A nanobody against Salmonella ChbR

The starting design was a 121-residue nanobody (VHH) modelled against a largely helical surface of ChbR, the chitobiose-specific AraC-family regulator of Salmonella. Every structure and binding outcome described here was computed, and none was measured by experiment.

Target sequence: MTFYIINRLRHYREEQVYDDIPQWLKATVEIMHDKTQFGEHALENMVRLSAKSQEYLTRATRRYYSKTPMQIINEIRINFAKKQLEMTNYSVTDIAYEAGYSSPSLFIKTFKKMTSFTPNSYRKRLTEINE

Starting nanobody: QVQLQESGGGLEQPGGSLRLSCATSGVSIFFLIVGWYRQAPGKQRELVATFGSEDNINYADFVEGRFTISRDNAKNTVYLQMNGLRPEDTAVYYCHAKDNLFPLIPSESYWGQGTQVTVSS

A model of the two together, with the target as the first chain:
């Protein structure tokens, strides 16, 4: 078993890499937080906003964020969905489509992979917390 | 809405112990960086300890091993065990939380109302 002071080292590295990140890439990722961009056609939108080829964008996100464009999009979508589960009583199906997923099944699988909860188990968790 | 409620403050003697609690509602603490800050009269609010992603814990240098931050996911609560209390630990202690599900996503932070810790001299 190995324990590290990882948060300080990881934080330092992230700050260093963030300062080196090209402004066009920072701006692209910031704009992708808009629901009109991360929703339907999110990858096409991200490529268009970057003004780069998809291959060039992919190389840049891997270099500076250690993630593909689609991974970044899924993080944004899943964060949006998490907040909807917390703040509303909308169905999991409705949240999936609002987050830009073409099917509830894909949304549920992705949400569980990235958060360790299914959407339903997360909502049950919130009930147990007793708002 | 996310709410943080501190408890466990009070009056204690030098060398004594207190355990602060931060009960969290509206979000699972699994997704949060939760920390304790303190503010003595006339001083700036300063970091005491954080409990972050992947169970990473950080303490301010002045803690000197006397305090321990922990969490109970089942109770959605973060704790600060304070041992070896000194008069200079007297302050209002605030719970602070920041969503850390994805570090590249901008997030808002939340503060509790604070709990008074007083260590007699």
């Amino acid at each position: 078993m190995t324990f590290y002071i990882i948060n300080r080292l990881r934080h330092y590295r992230e700050e260093q890499v963030y300062d080196d990140i090209p402004q066009w890439l920072k701006a692209t990722v910031e704009i992708m937080h808009d629901k009109t961009q991360f929703g339907e056609h999110a990858l096409e939108n991200m490529v268009r906003l970057s003004a780069k080829s998809q291959e060039y964008l992919t190389r840049a996100t891997r270099r500076y964020y250690s993630k593909t464009p689609m991974q970044i999009i899924n993080e944004i979508r899943i964060n949006f969905a998490k907040k909807q589960l917390e703040m509303t009583n909308y169905s999991v199906t409705d949240i999936a489509y609002e987050a830009g997923y073409s099917s509830p099944s894909l949304f549920i699988k992705t949400f569980k992979k990235m958060t360790s909860f299914t959407p339903n188990s997360y909502r049950k968790r919130l009930t147990e917390i007793n708002e | 809405q996310v709410q943080l409620q501190e408890s466990g403050g009070g009056l204690e003697q030098p060398g004594g112990s207190l355990r602060l609690s931060c009960a969290t509602s509206g979000v699972s603490i699994f997704f949060l960086i939760v920390g304790w800050y303190r503010q003595a009269p006339g001083k700036q609010r300063e970091l005491v300890a954080t409990f972050g992603s992947e169970d990473n814990i950080n303490y301010a240098d002045f803690v000197e091993g006397r305090f321990t931050i922990s969490r109970d996911n089942a109770k959605n609560t973060v704790y600060l065990q304070m041992n070896g209390l000194r008069p200079e630990d007297t302050a209002v202690y605030y719970c602070h939380a920041k969503d850390n599900l994805f570090p590249l996503i901008p997030s808002e932070s939340y503060w509790g109302q604070g709990t008074q810790v007083t260590v007699s001299s």

Residues are numbered sequentially along each chain, without an antibody numbering scheme. In the binder's CDR1 loop, V27 lay against target E86, F30 against F117, and F31 among K82, T115, F117 and Y122. In CDR3, D99 and L101 met target K82, F102 covered E75, I78, N79 and M114, and L104, I105 and P106 extended the interface toward Y65 and H33. Framework residues N73 and N76 hydrogen-bonded to target R125.

The first trial made the mutation P103→V, at a CDR3 proline with no steady target contact. Predicted binding was far weaker, and the variant could not be placed reliably on the target. Proline restricts the backbone, so it may have held its neighbours F102 and L104 in position in a way that valine could not.

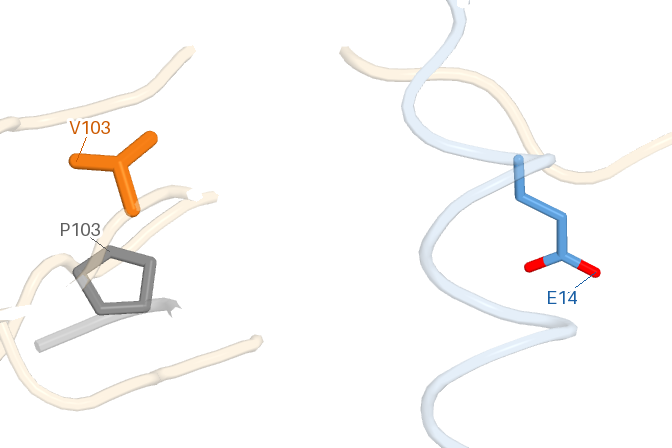
P103→V near target E14, with the old side chain in gray, the new one in orange and target residues in blue. Here and below, any dashes link polar atoms that lie close in one sampled model; only those that persist from model to model count as bonds in the text.

The second trial, I105→F, enlarged a CDR3 side chain that rested against target H33, E75, I76 and N79. The calculation strongly disfavored it and gave no dependable pose. A rigid aromatic ring was probably a poor fit for the space isoleucine occupied among these helical residues.

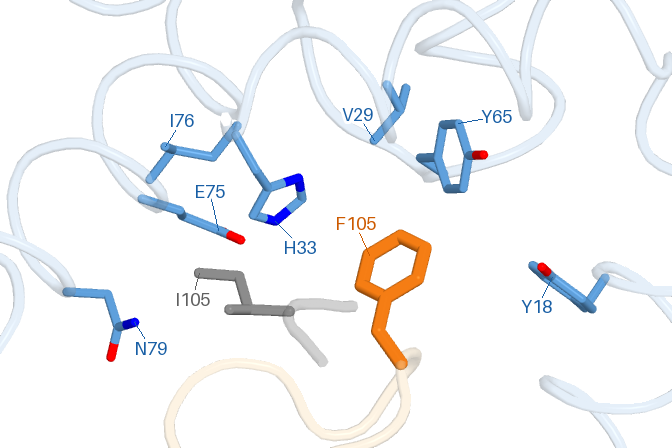
I105→F laid onto the earlier pose, beside target H33, E75, I76 and N79.

In the third trial, V27→F replaced the CDR1 valine that touched target E86. Predicted binding fell sharply. No convincing complex emerged, and one possible reason is that the ring was too bulky to lie beside the helix bearing E86.

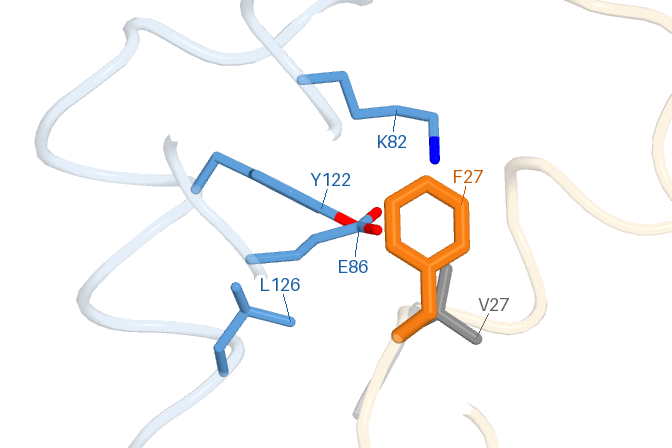
V27→F superimposed on the earlier pose, near target K82, E86, Y122 and L126.

The fourth trial combined F31→I and I105→V. F31 had nestled among target K82, T115, F117 and Y122, while I105 lay against H33, E75, I76 and N79. The pair was heavily disfavored by the calculation, and its placement was uncertain. Removing an aromatic face from one loop and a carbon from the other plausibly loosened the packing, although the two effects could not be separated.

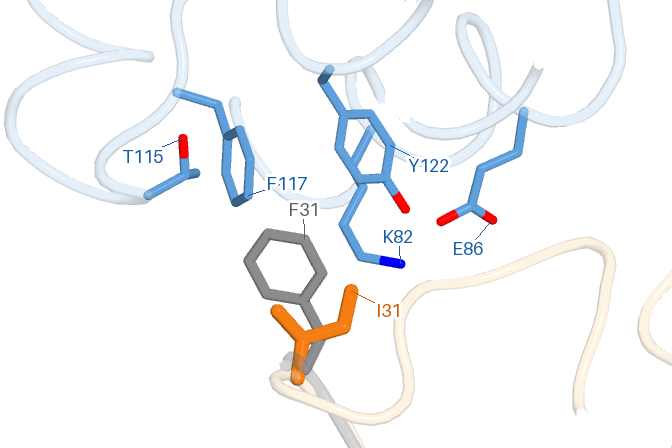
F31→I on the earlier pose, among target K82, T115, F117 and Y122.

The fifth trial paired S28→Q with N56→V. In CDR1, S28 had formed a backbone hydrogen bond with target Y122, whereas N56 in CDR2 had no lasting partner on the target. Predicted binding was much weaker, with no trustworthy arrangement to inspect. The longer glutamine might have crowded the interface, or valine might have disturbed the shape of CDR2.

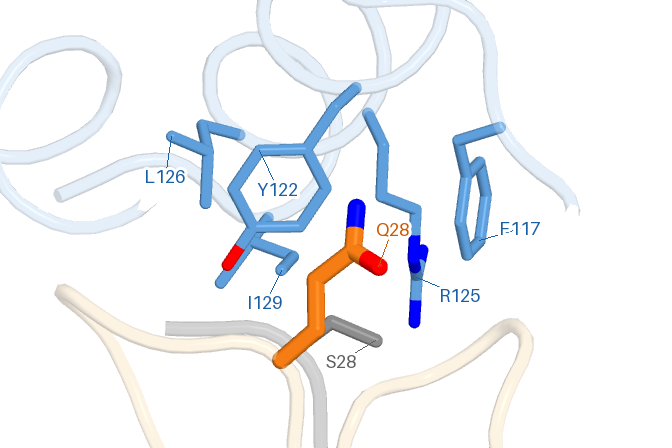
S28→Q overlaid on the earlier pose, near target F117, Y122 and I129.

The sixth trial changed adjacent CDR1 residues, V27→Y and S28→D, which had contacted target E86 and Y122 respectively. This variant was disfavored by a wide margin in the calculation and found no settled position. Tyrosine may have shared the size problem suggested for phenylalanine, and aspartate may have been costly to bury, but neither was tested alone.

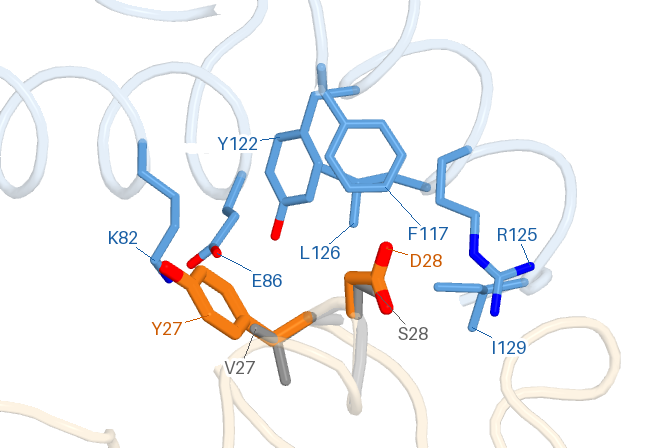
V27→Y and S28→D on the earlier pose, with target E86, F117, Y122 and I129.

In the seventh trial, V27→R altered the residue beside target E86, and P106→L replaced the CDR3 proline resting on target H33. The result was far weaker predicted binding and an unresolved pose. Arginine can pair with glutamate, but only if the geometry allows, and the target's positive K82 was also close. Losing the proline could equally have relaxed CDR3.

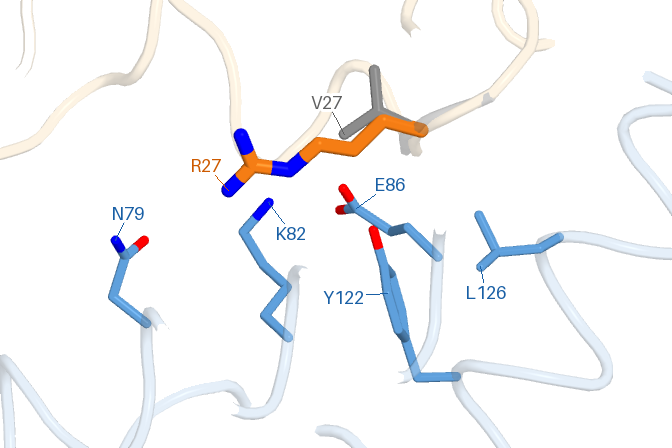
V27→R laid onto the earlier pose, near target K82, E86 and Y122.

The eighth trial introduced D99→P and I105→V. D99 had formed the salt bridge with target K82, and I105 had contacted the patch around H33 and N79. The calculation strongly disfavored the combination, leaving its contacts undefined. The lost charge, a newly constrained backbone and the smaller valine were all possible causes. The starting nanobody was still the best design so far.

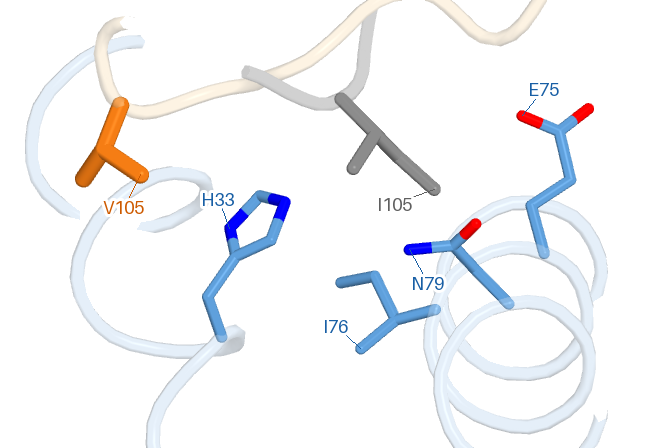
I105→V on the earlier pose, beside target H33, E75, I76 and N79.

The ninth trial combined S28→P, at the serine with the backbone hydrogen bond to target Y122, and S109→D, at a CDR3 position without steady target contact. Predicted binding was stronger. The nanobody shifted, and P28 settled against target Y122 and I129, while D109 made no persistent contact. Elsewhere, binder L104 gained target K67, and binder P106 lost H33. Proline's compact, nonpolar ring probably suited its aromatic and aliphatic neighbours and may have stiffened CDR1, but the gain could not be assigned to either mutation alone. Both were carried forward in the best design so far.

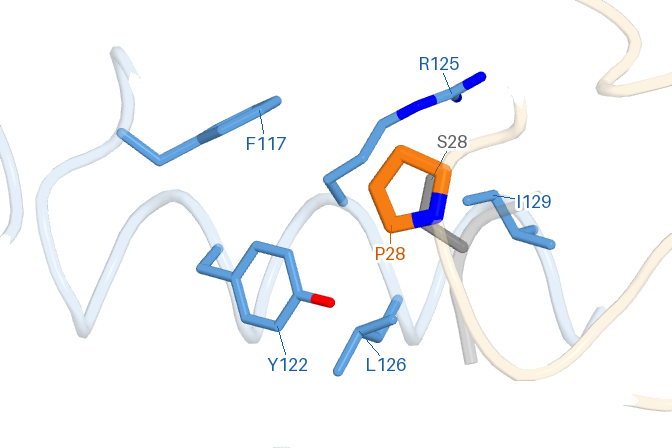
S28→P beside target F117, Y122, R125, L126 and I129.

The tenth trial added S53→F in CDR2 and K98→T in CDR3, replacing residues that did not consistently touch the target. Predicted binding became much weaker, and no reliable complex was obtained. The contacts did not explain this loss, though an indirect effect on loop shape was possible.

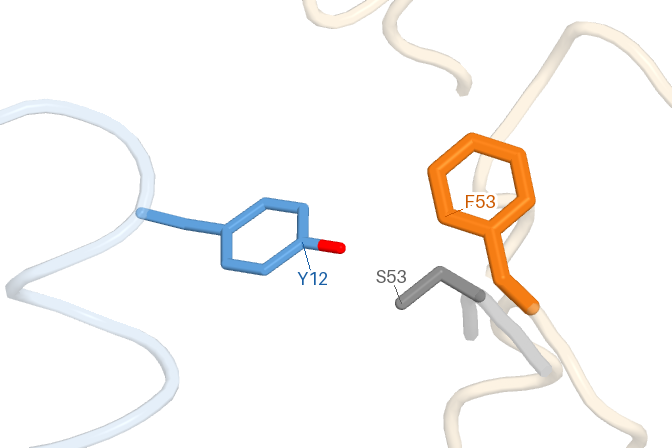
S53→F superimposed on the earlier pose, with target Y12.

The eleventh trial was F30→M. This CDR1 phenylalanine had originally leaned on target F117 but had no steady contact in the best design so far. The calculation favored the mutation. The pose shifted again, and M30 only grazed F117, so new packing at this position hardly accounted for the gain. A slimmer, more flexible side chain may have let the surrounding loop sit better. M30 was retained alongside P28 and D109.

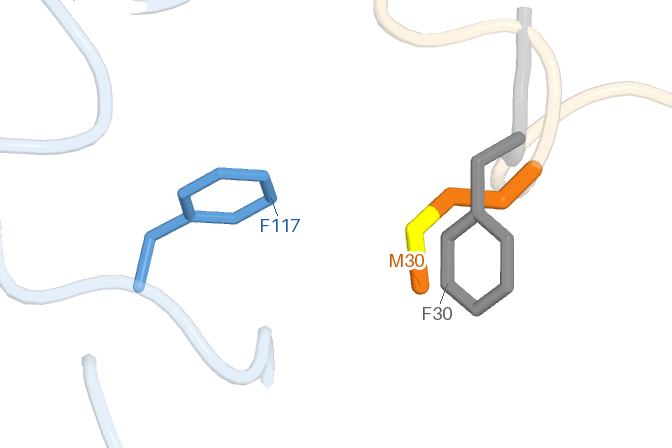
F30→M next to target F117.

In the twelfth trial, L104→G removed the CDR3 side chain that lay against target Y65 and K67. Predicted binding dropped far below that of the best design so far, and the binding mode became uncertain. Glycine offered nothing to cover the tyrosine ring or the lysine's hydrocarbon stem, and it probably made the loop more mobile as well.

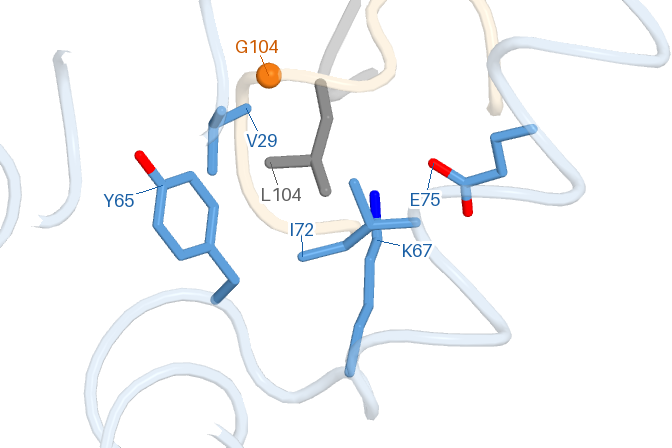
L104→G near target Y65, K67 and I72.

The thirteenth trial, D99→A, removed the carboxylate paired with target K82. It was strongly disfavored by the calculation, which yielded no credible pose. Because D99 changed alone here, the result pointed more directly to a role for the aspartate, most likely through its salt bridge.

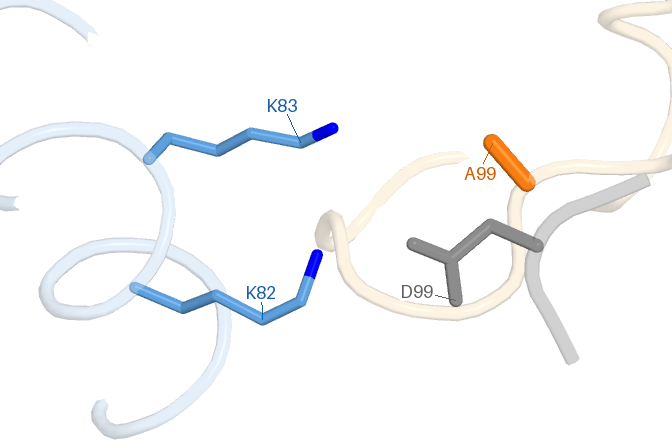
D99→A on the earlier pose, beside target K82 and K83.

The fourteenth trial, L104→D, put a negative charge in place of the leucine contacting target Y65 and K67. Much weaker predicted binding followed, without a well-defined complex. The nearby lysine evidently did not compensate. Together with the glycine variant, this suggested that the site relied on nonpolar bulk, which a short, strongly hydrated aspartate could not supply.

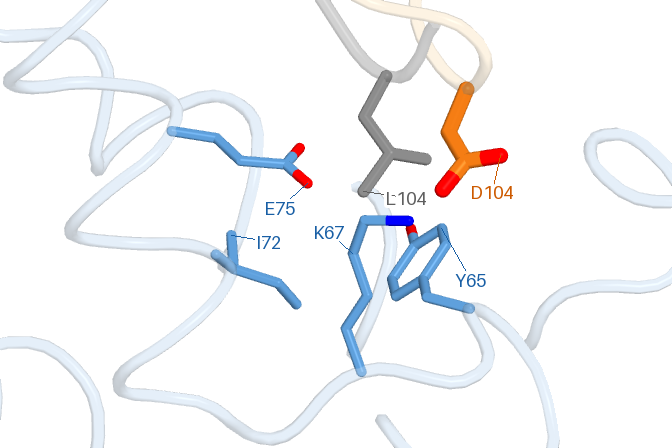
L104→D overlaid on the earlier pose, near target Y65, K67, I72 and E75.

In the fifteenth trial, V27→L lengthened a valine that by then only brushed target K82, E86, Y122, L126 and I129. Predicted binding was weaker, though the loss was smaller than in the other rejected trials. The pose shifted, and leucine made the same faint contacts. Its extra size apparently moved the binder without improving the packing, so valine stayed.

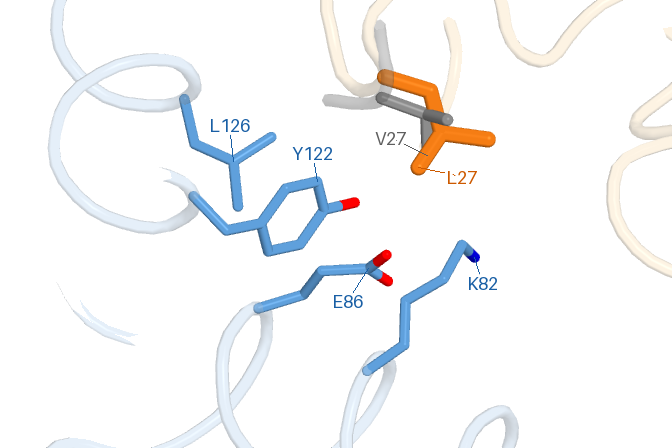
V27→L among target K82, E86, Y122 and L126.

The best design overall carried S28→P, F30→M and S109→D, and its predicted binding was far stronger than that of the starting nanobody, with a confidently modelled interface.

Final nanobody: QVQLQESGGGLEQPGGSLRLSCATSGVPIMFLIVGWYRQAPGKQRELVATFGSEDNINYADFVEGRFTISRDNAKNTVYLQMNGLRPEDTAVYYCHAKDNLFPLIPSEDYWGQGTQVTVSS

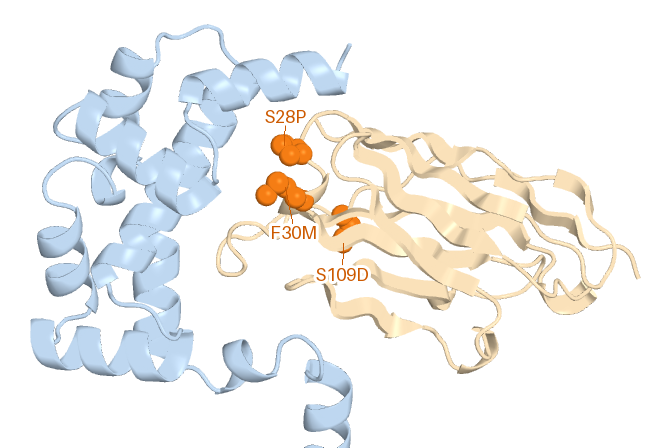
The final complex, with the target in pale blue, the binder in pale orange and the side chains changed by S28→P, F30→M and S109→D as orange spheres.

On this target, the predictions favored closely fitted nonpolar side chains around a salt bridge. Target K82 was central, pairing with the binder's acidic D99 while L101 and F31 lay against it. In CDR1, the favored arrangement had aromatic F31 also meeting target T115, F117 and Y122, and compact P28, which was tested only alongside D109, resting on F117, Y122 and I129. Small valine was preferred at binder position 27 and flexible methionine at 30. In CDR3, the predictions favored leucine at 104 against target Y65 and K67, isoleucine at 105 against H33 and N79, and proline at 103, probably for loop shape.

Other contacts in the final model were never probed by mutation. Binder F102 covered target E75, I78, N79 and M114, binder N76 touched I129, and backbone hydrogen bonds joined binder G26 to target N130 and binder N73 and A74 to R125. The calculations argued against larger side chains at binder positions 27 and 105, removing the charge at 99, replacing P103 with valine, and trading the nonpolar bulk of L104 for glycine or an acid.